Target, a phage head completion protein from Streptomycetaceae: MPRHFTDFVEVYRAEIVADAYTKKRDWDDAVKVWAGSASVQPASTTEADSQERETTDIHITVFLPPTANVDSTDRLVVDGITYEVRSEPRIWRQGSLAHIYLRARRVRR

Starting nanobody (VHH), numbered sequentially along the chain: QLQLVESGGGLVQAGGSMRLSCAASRNINMNVAGWHRQAPGKQRELVAKISVFSIKYADSVKGRFTISRDNTKNTVYLQMNSLKVEDTAVYYCAARVDSDASYYWGQGTQVTVSS

Predicted starting complex, target first:
């Protein structure tokens, strides 16, 4: 668990609802599956570093405790801003420190 | 055991206003909460629904009804303005908590709009 978890993250999950034509996640019925302290950092993408006034694709890197309940299809809420998970969450271990590492993209709608 | 308790129903003249409240019996997070109504001889219909990501209204109540939530009181409200006789129904509160797949329902409160 990183020493400087200064952010608070909520993880939400939606079930798949199928109809005759599509399978979609029902975000109107999403529920919180986890919440806790985390580290939220700007992602090191090309648009994040050299971007001039273009903000349509804001990405973050999130470090969570290894016990966090998060899936690659989840949404995160950080300071009232919604992000969708964009990478497979992976456990990273360094000596006695362990955390979940993932990337997420801001949802604009 | 979770219970939802509706209050605020009653008799009101057309054009009037009324506020319904729905309180949870214990301190919980209502991730999804809403109001449904059922008039005599009709199917129960969604009136308004509030979640973390959205607020939805039935077309028949848009602009007249407002759903809101007070998380500190575990309470969901339905403000009903410009009431019409057609709004007469039993109004039910419904909520989904945490990752539980089940919805919890209140017992209903009668709203009667007289002309």
């Amino acid at each position: 668990m990183p020493r400087h978890f200064t952010d608070f993250v909520e993880v939400y999950r939606a079930e798949i609802v199928a109809d005759a034509y599509t399978k979609k996640r029902d975000w109107d019925d999403a529920v919180k599956v986890w919440a806790g302290s985390a580290s939220v950092q700007p992602a090191s993408t090309t648009e994040a570093d050299s971007q001039e006034r273009e903000t349509t694709d804001i990405h973050i890197t999130v470090f969570l405790p290894p016990t966090a309940n998060v899936d690659s299809t989840d949404r995160l809420v950080v300071d009232g801003i919604t992000y969708e998970v964009r990478s497979e969450p992976r456990i990273w271990r360094q000596g006695s420190l362990a955390h979940i590492y993932l990337r997420a993209r801001r949802v604009r709608r | 055991q979770l219970q939802l308790v509706e209050s605020g129903g009653g008799l009101v003249q057309a054009g009037g206003s009324m506020r319904l409240s729905c309180a949870a019996s214990r301190n919980i997070n209502m991730n999804v909460a809403g109001w449904h109504r059922q008039a005599p001889g009709k199917q129960r219909e969604l009136v308004a629904k509030i979640s973390v990501f959205s607020i939805k209204y039935a077309d028949s109540v848009k602009g007249r009804f407002t759903i809101s939530r007070d998380n500190t009181k575990n309470t969901v409200y339905l403000q009903m303005n410009s009431l019409k006789v057609e709004d007469t129904a039993v109004y039910y509160c419904a909520a989904r908590v945490d990752s539980d797949a089940s919805y919890y329902w209140g017992q209903g409160t009668q709203v009667t709009v007289s002309s």

All structures and changes in binding described here are computed predictions, not measurements.

## Variant 1: S51N+R96K

Honestly, the S51N+R96K mutant looks like an improvement in predicted binding. In CDR2, N51 keeps the serine's hydrogen bond to the backbone of target D28 and adds one to the backbone of target W27. In CDR3, K96 retains the arginine's contacts with target D29 and V31, and now also packs and forms a salt bridge with D29. Either gain could be responsible, and both edits enter the parent sequence.

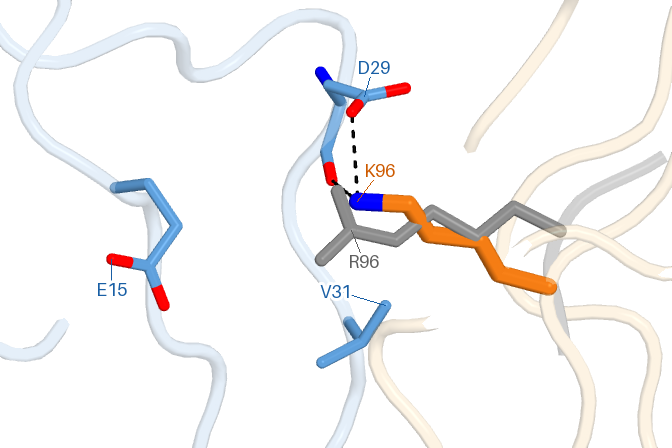
R96K with target E15, D29 and V31, showing the old side chain in gray, the new one in orange and target residues in blue. Dashes in these pictures mark polar contacts in a single prediction; a bond that most other predictions lack is treated as absent in the text.

## Variant 2: N31Q+A101F

With N31Q+A101F introduced, the predicted affinity rises. Q31 in CDR1 meets target V31 and K32 just as the asparagine does. In CDR3, an alanine with no lasting contact becomes a ring lying against target R13, E15, V31 and V33, and this added packing is the likelier cause. Binder S99 gains a hydrogen bond to the target K32 backbone, while binder K96 loses its salt bridge. Both edits carry forward.

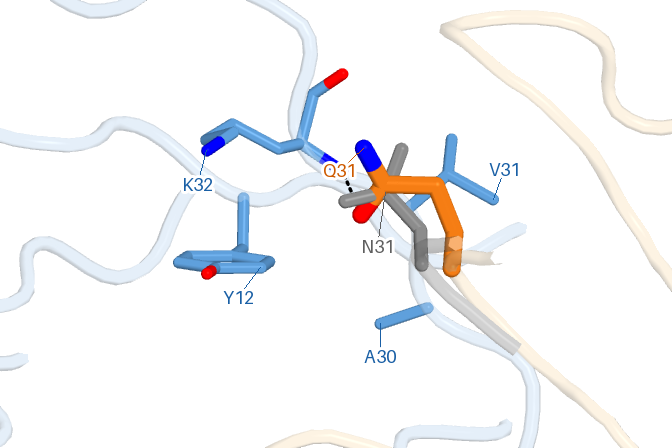
N31Q with target Y12, A30, V31 and K32.

## Variant 3: Q31N+K96I

For binding to the target, Q31N+K96I is predicted to be strongly detrimental. Binder position 31 keeps its contacts, but I96 loses the hydrogen bond to the target D29 backbone and the packing against target V31. Binder K49 and N51 stop packing against target D28, and binder S99 loses its hydrogen bond. A short, nonpolar side chain probably suits this acidic loop poorly. The parent sequence stays.

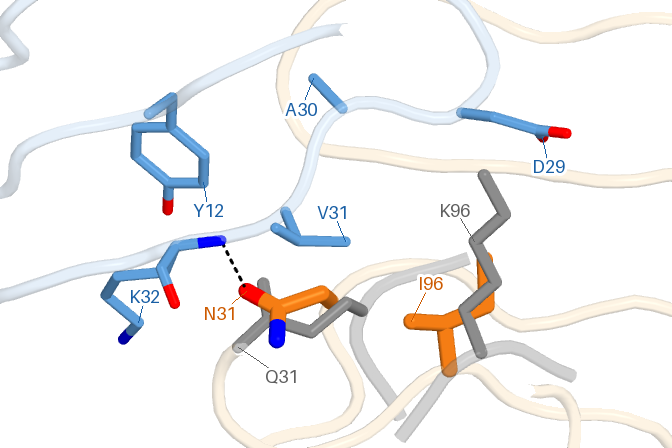
Q31N+K96I with target Y12, D29, A30, V31 and K32.

## Variant 4: K56Y+Y103L

Against the target, the K56Y+Y103L variant is predicted to perform far worse than the parent sequence. The edits remove the charge that pairs binder K56 with target D28 and the tyrosine that hydrogen-bonds to target D29. The variant cannot be placed reliably on the target, so a weakened hold on these aspartates is only an inference. Neither edit is kept.

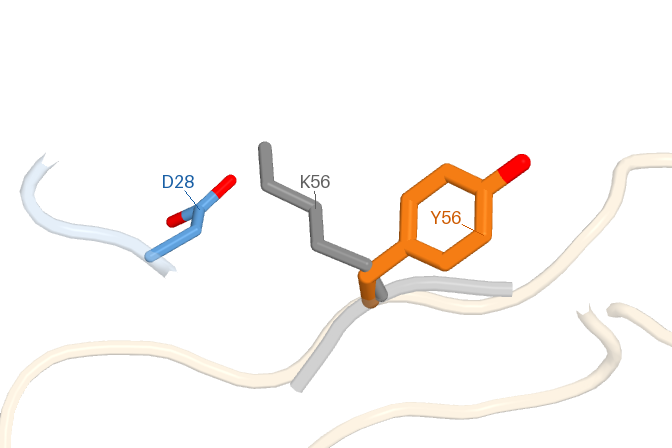
K56Y with target D28.

## Variant 5: F53Y+F101S

For F53Y+F101S, computed binding shows a large loss relative to the parent sequence, which is retained. Binder F53 normally sits among target Y12, W27, A30, R75, V77 and T82, where an extra hydroxyl may not fit. Serine at binder position 101 also gives up a broad aromatic surface. No dependable complex emerges to distinguish these explanations.

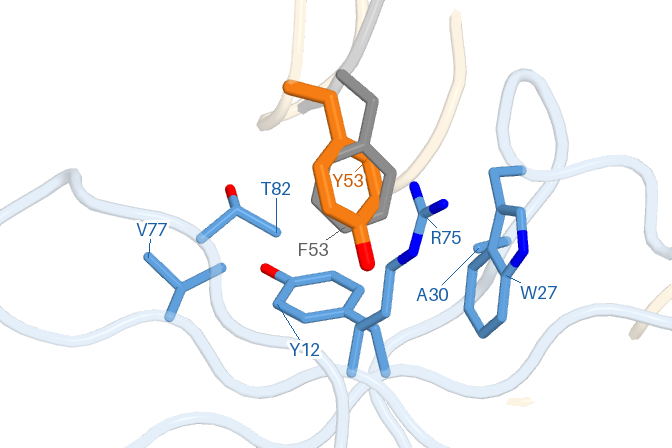
F53Y with target Y12, W27, A30, R75, V77 and T82.

## Variant 6: Q31N+V52I

The Q31N+V52I mutant looks like a step forward in modelled binding. The larger I52 keeps the valine's contact with target Y12 and also reaches target V77, plausibly filling out the hydrophobic contact beside binder F53. Binder N31 makes the same contacts as the glutamine. The gain comes despite the loss of the binder's K56 salt bridge and S99 hydrogen bond. Both edits join the parent sequence.

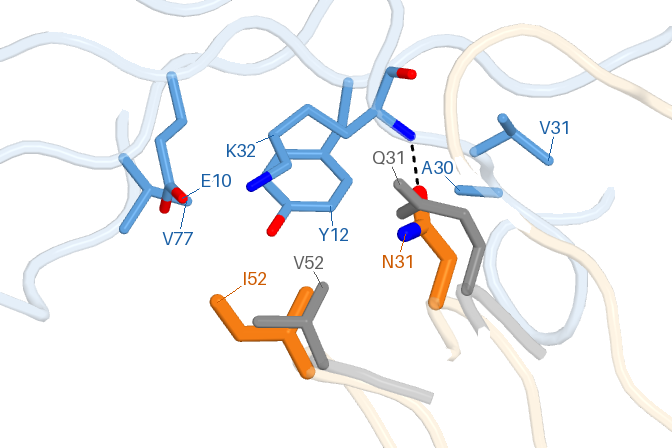
Q31N+V52I with target E10, Y12, A30, V31, K32 and V77.

## Variant 7: F101H+Y103N

With F101H+Y103N introduced, the expected affinity falls sharply. The smaller, more polar H101 still meets target E15 and V31 but lets go of R13 and V33. Binder N103 keeps neither the tyrosine's hydrogen bond nor its packing with target D29. Both CDR3 losses may contribute, and the edits are dropped.

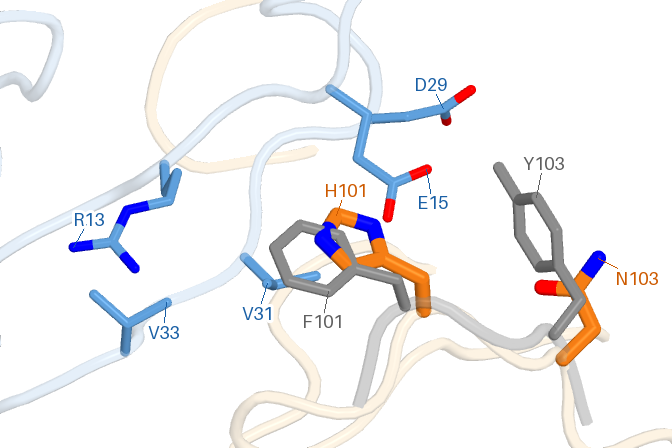
F101H+Y103N with target R13, E15, D29, V31 and V33.

## Variant 8: I52V+F101Y

For predicted binding, I52V+F101Y is detrimental. Binder V52 no longer reaches target V77, and binder Y101 loses target V33 while keeping the ring's other contacts. Binder K56 regains its salt bridge with target D28, which apparently does not make up for the reduced hydrophobic contact. The parent sequence is unchanged.

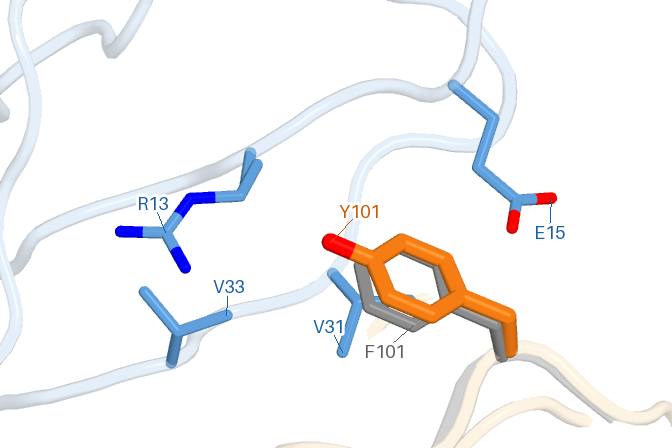
F101Y with target R13, E15, V31 and V33.

## Variant 9: K49Y+Y103N

The K49Y+Y103N variant is computed to bind far worse than the parent sequence. In CDR2, Y49 gains a hydrogen bond to target D28 but cannot replace the lysine's salt bridge with target D29. Binder N103 again finds no stable partner, and binder N51 stops packing against target D28. Taking both partners away from target D29 is a plausible cause. Neither edit carries forward.

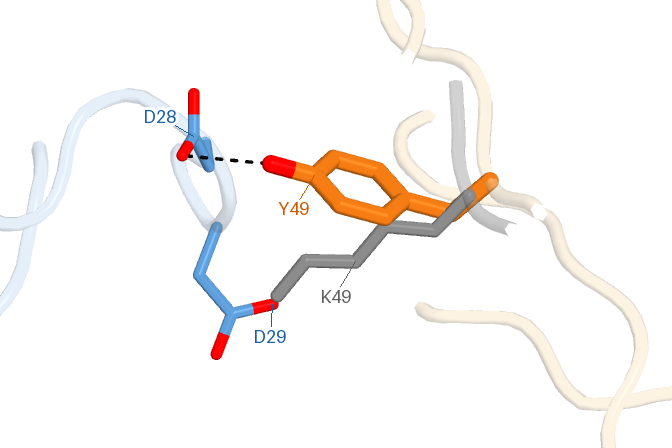
K49Y with target D28 and D29.

## Variant 10: N31D+S54G

For N31D+S54G, the predicted result is parity with the parent sequence, which stays in place. Binder D31 preserves the packing against target V31 and K32 and the hydrogen bond to the latter's backbone. Binder G54 gives up the serine's hydrogen bond to target D28. That bond seems dispensable, unless the two edits offset each other.

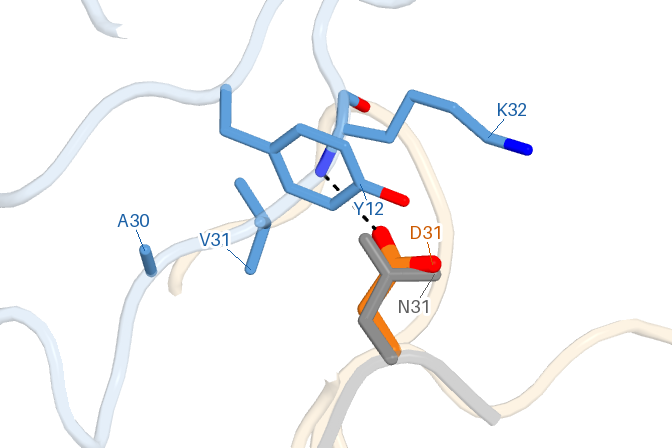
N31D with target Y12, A30, V31 and K32.

## Variant 11: N29W+K56Y

Honestly, the N29W+K56Y mutant looks like a long step backward in the prediction. In the parent sequence, N29 only grazes target K32 and K56 rests against target D28. The variant yields no trustworthy bound arrangement. K56Y also appears in variant 4, which casts suspicion on it, but the bulky tryptophan could matter too. Both are discarded.

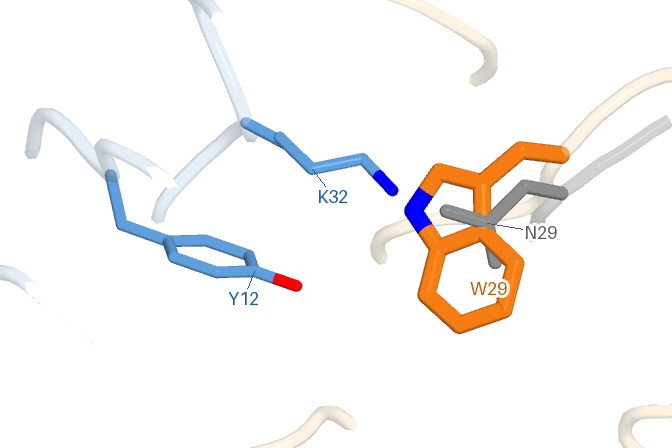
N29W with target Y12 and K32.

## Variant 12: K96Y+V97D

With K96Y+V97D introduced, the modelled affinity drops steeply. In the parent sequence, K96 lies against target D29 and V31 and forms a salt bridge with D29, while binder V97 only brushes target V31. Removing a positive charge and adding a negative one near an acidic loop is probably unfavorable, though the complex is too uncertain to show new contacts. The parent sequence stands.

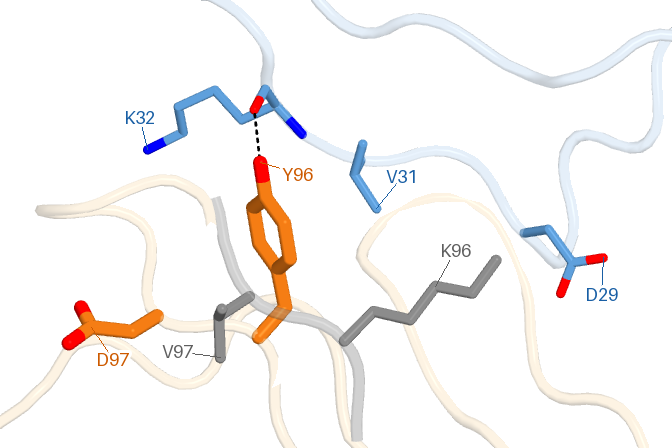
K96Y+V97D with target D29, V31 and K32.

## Variant 13: K96I+Y103W

For binding to the target, K96I+Y103W is expected to be highly detrimental. Binder I96 keeps only its contact with target V31, and W103 makes no persistent contact, so both positions release target D29. Binder K49 and N51 also lose packing with target D28, as does binder F53 with target V77, suggesting that the disturbance spreads to CDR2. The edits are set aside.

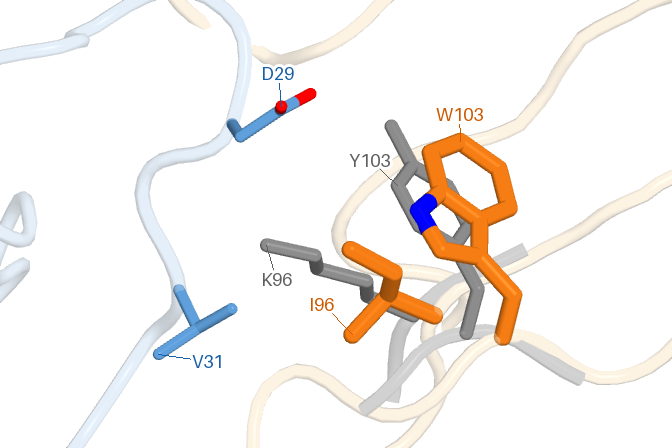
K96I+Y103W with target D29 and V31.

## Variant 14: F101H+Y103F

Against the target, the F101H+Y103F variant performs far worse than the parent sequence in the prediction. Binder H101 merely skims target E15, and binder F103, lacking the hydroxyl, no longer holds target D29. Packing by binder K49 and K96 on the acidic loop also lapses. The hydroxyl may anchor the tyrosine, but its contribution cannot be separated from that of F101H. Neither edit is retained.

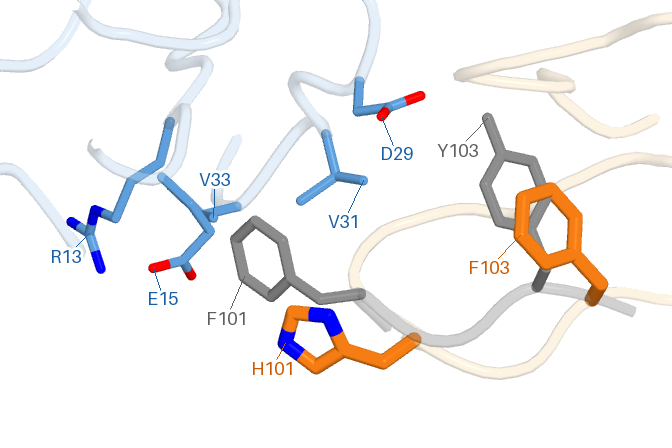
F101H+Y103F with target R13, E15, D29, V31 and V33.

## Variant 15: F53Y+D98E

For F53Y+D98E, predicted binding shows a heavy loss relative to the parent sequence, which is kept. Before the edits, binder F53 occupies its site around target W27, and binder D98 lies against target K32. Afterward, no reliable placement is found. Variant 5 shares both F53Y and this result, hinting that the site rejects the hydroxyl, although neither variant tests it alone.

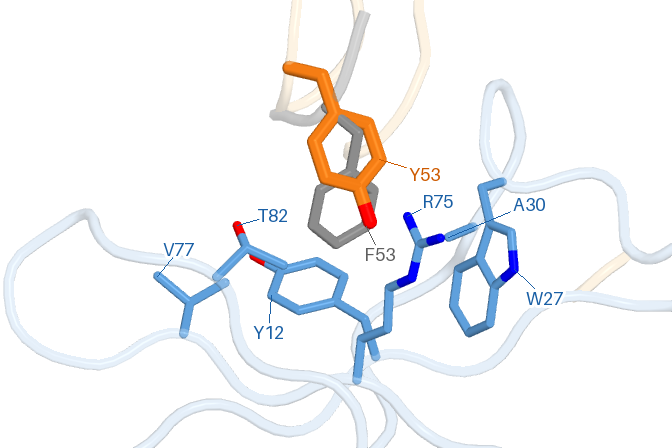
F53Y with target Y12, W27, A30, R75, V77 and T82.

## Variant 16: N29L+K49R

The N29L+K49R mutant looks like a major setback in computed binding. Binder L29 is as marginal against target K32 as the asparagine is. Binder R49 keeps the positive charge but trades the lysine's packing and salt bridge for glancing contacts with target D26, D28 and D29. Shape may therefore matter here as well as charge. The edits are not adopted.

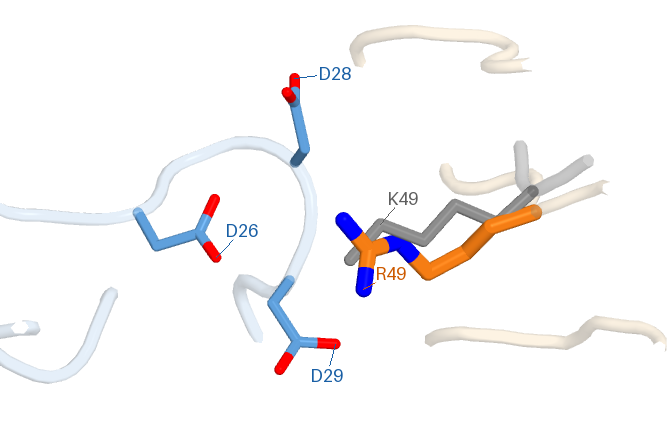
K49R with target D26, D28 and D29.

## What the predictions favor

The best design is variant 6, which differs from the start by S51N+V52I+R96K+A101F. It is predicted to bind far better than the start, with a confidently modelled interface.

Final sequence: QLQLVESGGGLVQAGGSMRLSCAASRNINMNVAGWHRQAPGKQRELVAKINIFSIKYADSVKGRFTISRDNTKNTVYLQMNSLKVEDTAVYYCAAKVDSDFSYYWGQGTQVTVSS

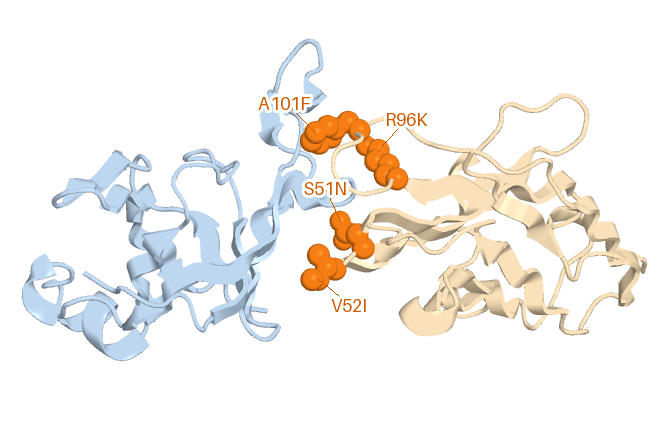
The whole final complex, with the target in pale blue, the binder in pale orange and side chains that differ from the start as orange spheres.

At the target's acidic D28 and D29 loop, the predictions favor lysines and hydrogen-bond donors. Binder K49 and K96 form salt bridges with target D29, and binder Y103 hydrogen-bonds to it. Binder N51 engages the loop's backbone, and binder K56 lies against target D28.

On the neighboring strands, they favor nonpolar side chains: binder I52 against target Y12 and V77, binder F53 in the site lined by target Y12, W27 and V77, and binder F101 across target R13, E15, V31 and V33. Binder position 31 is more permissive, reaching the target K32 backbone as N, Q or D, and binder S54 appears less important.

The predictions argue against replacing the binder's lysines at 49, 56 and 96, even with arginine at 49. They also disfavor more polar residues at 53 or 101 and any tested substitute for Y103. Because every variant pairs two edits, these preferences for single positions remain inferences.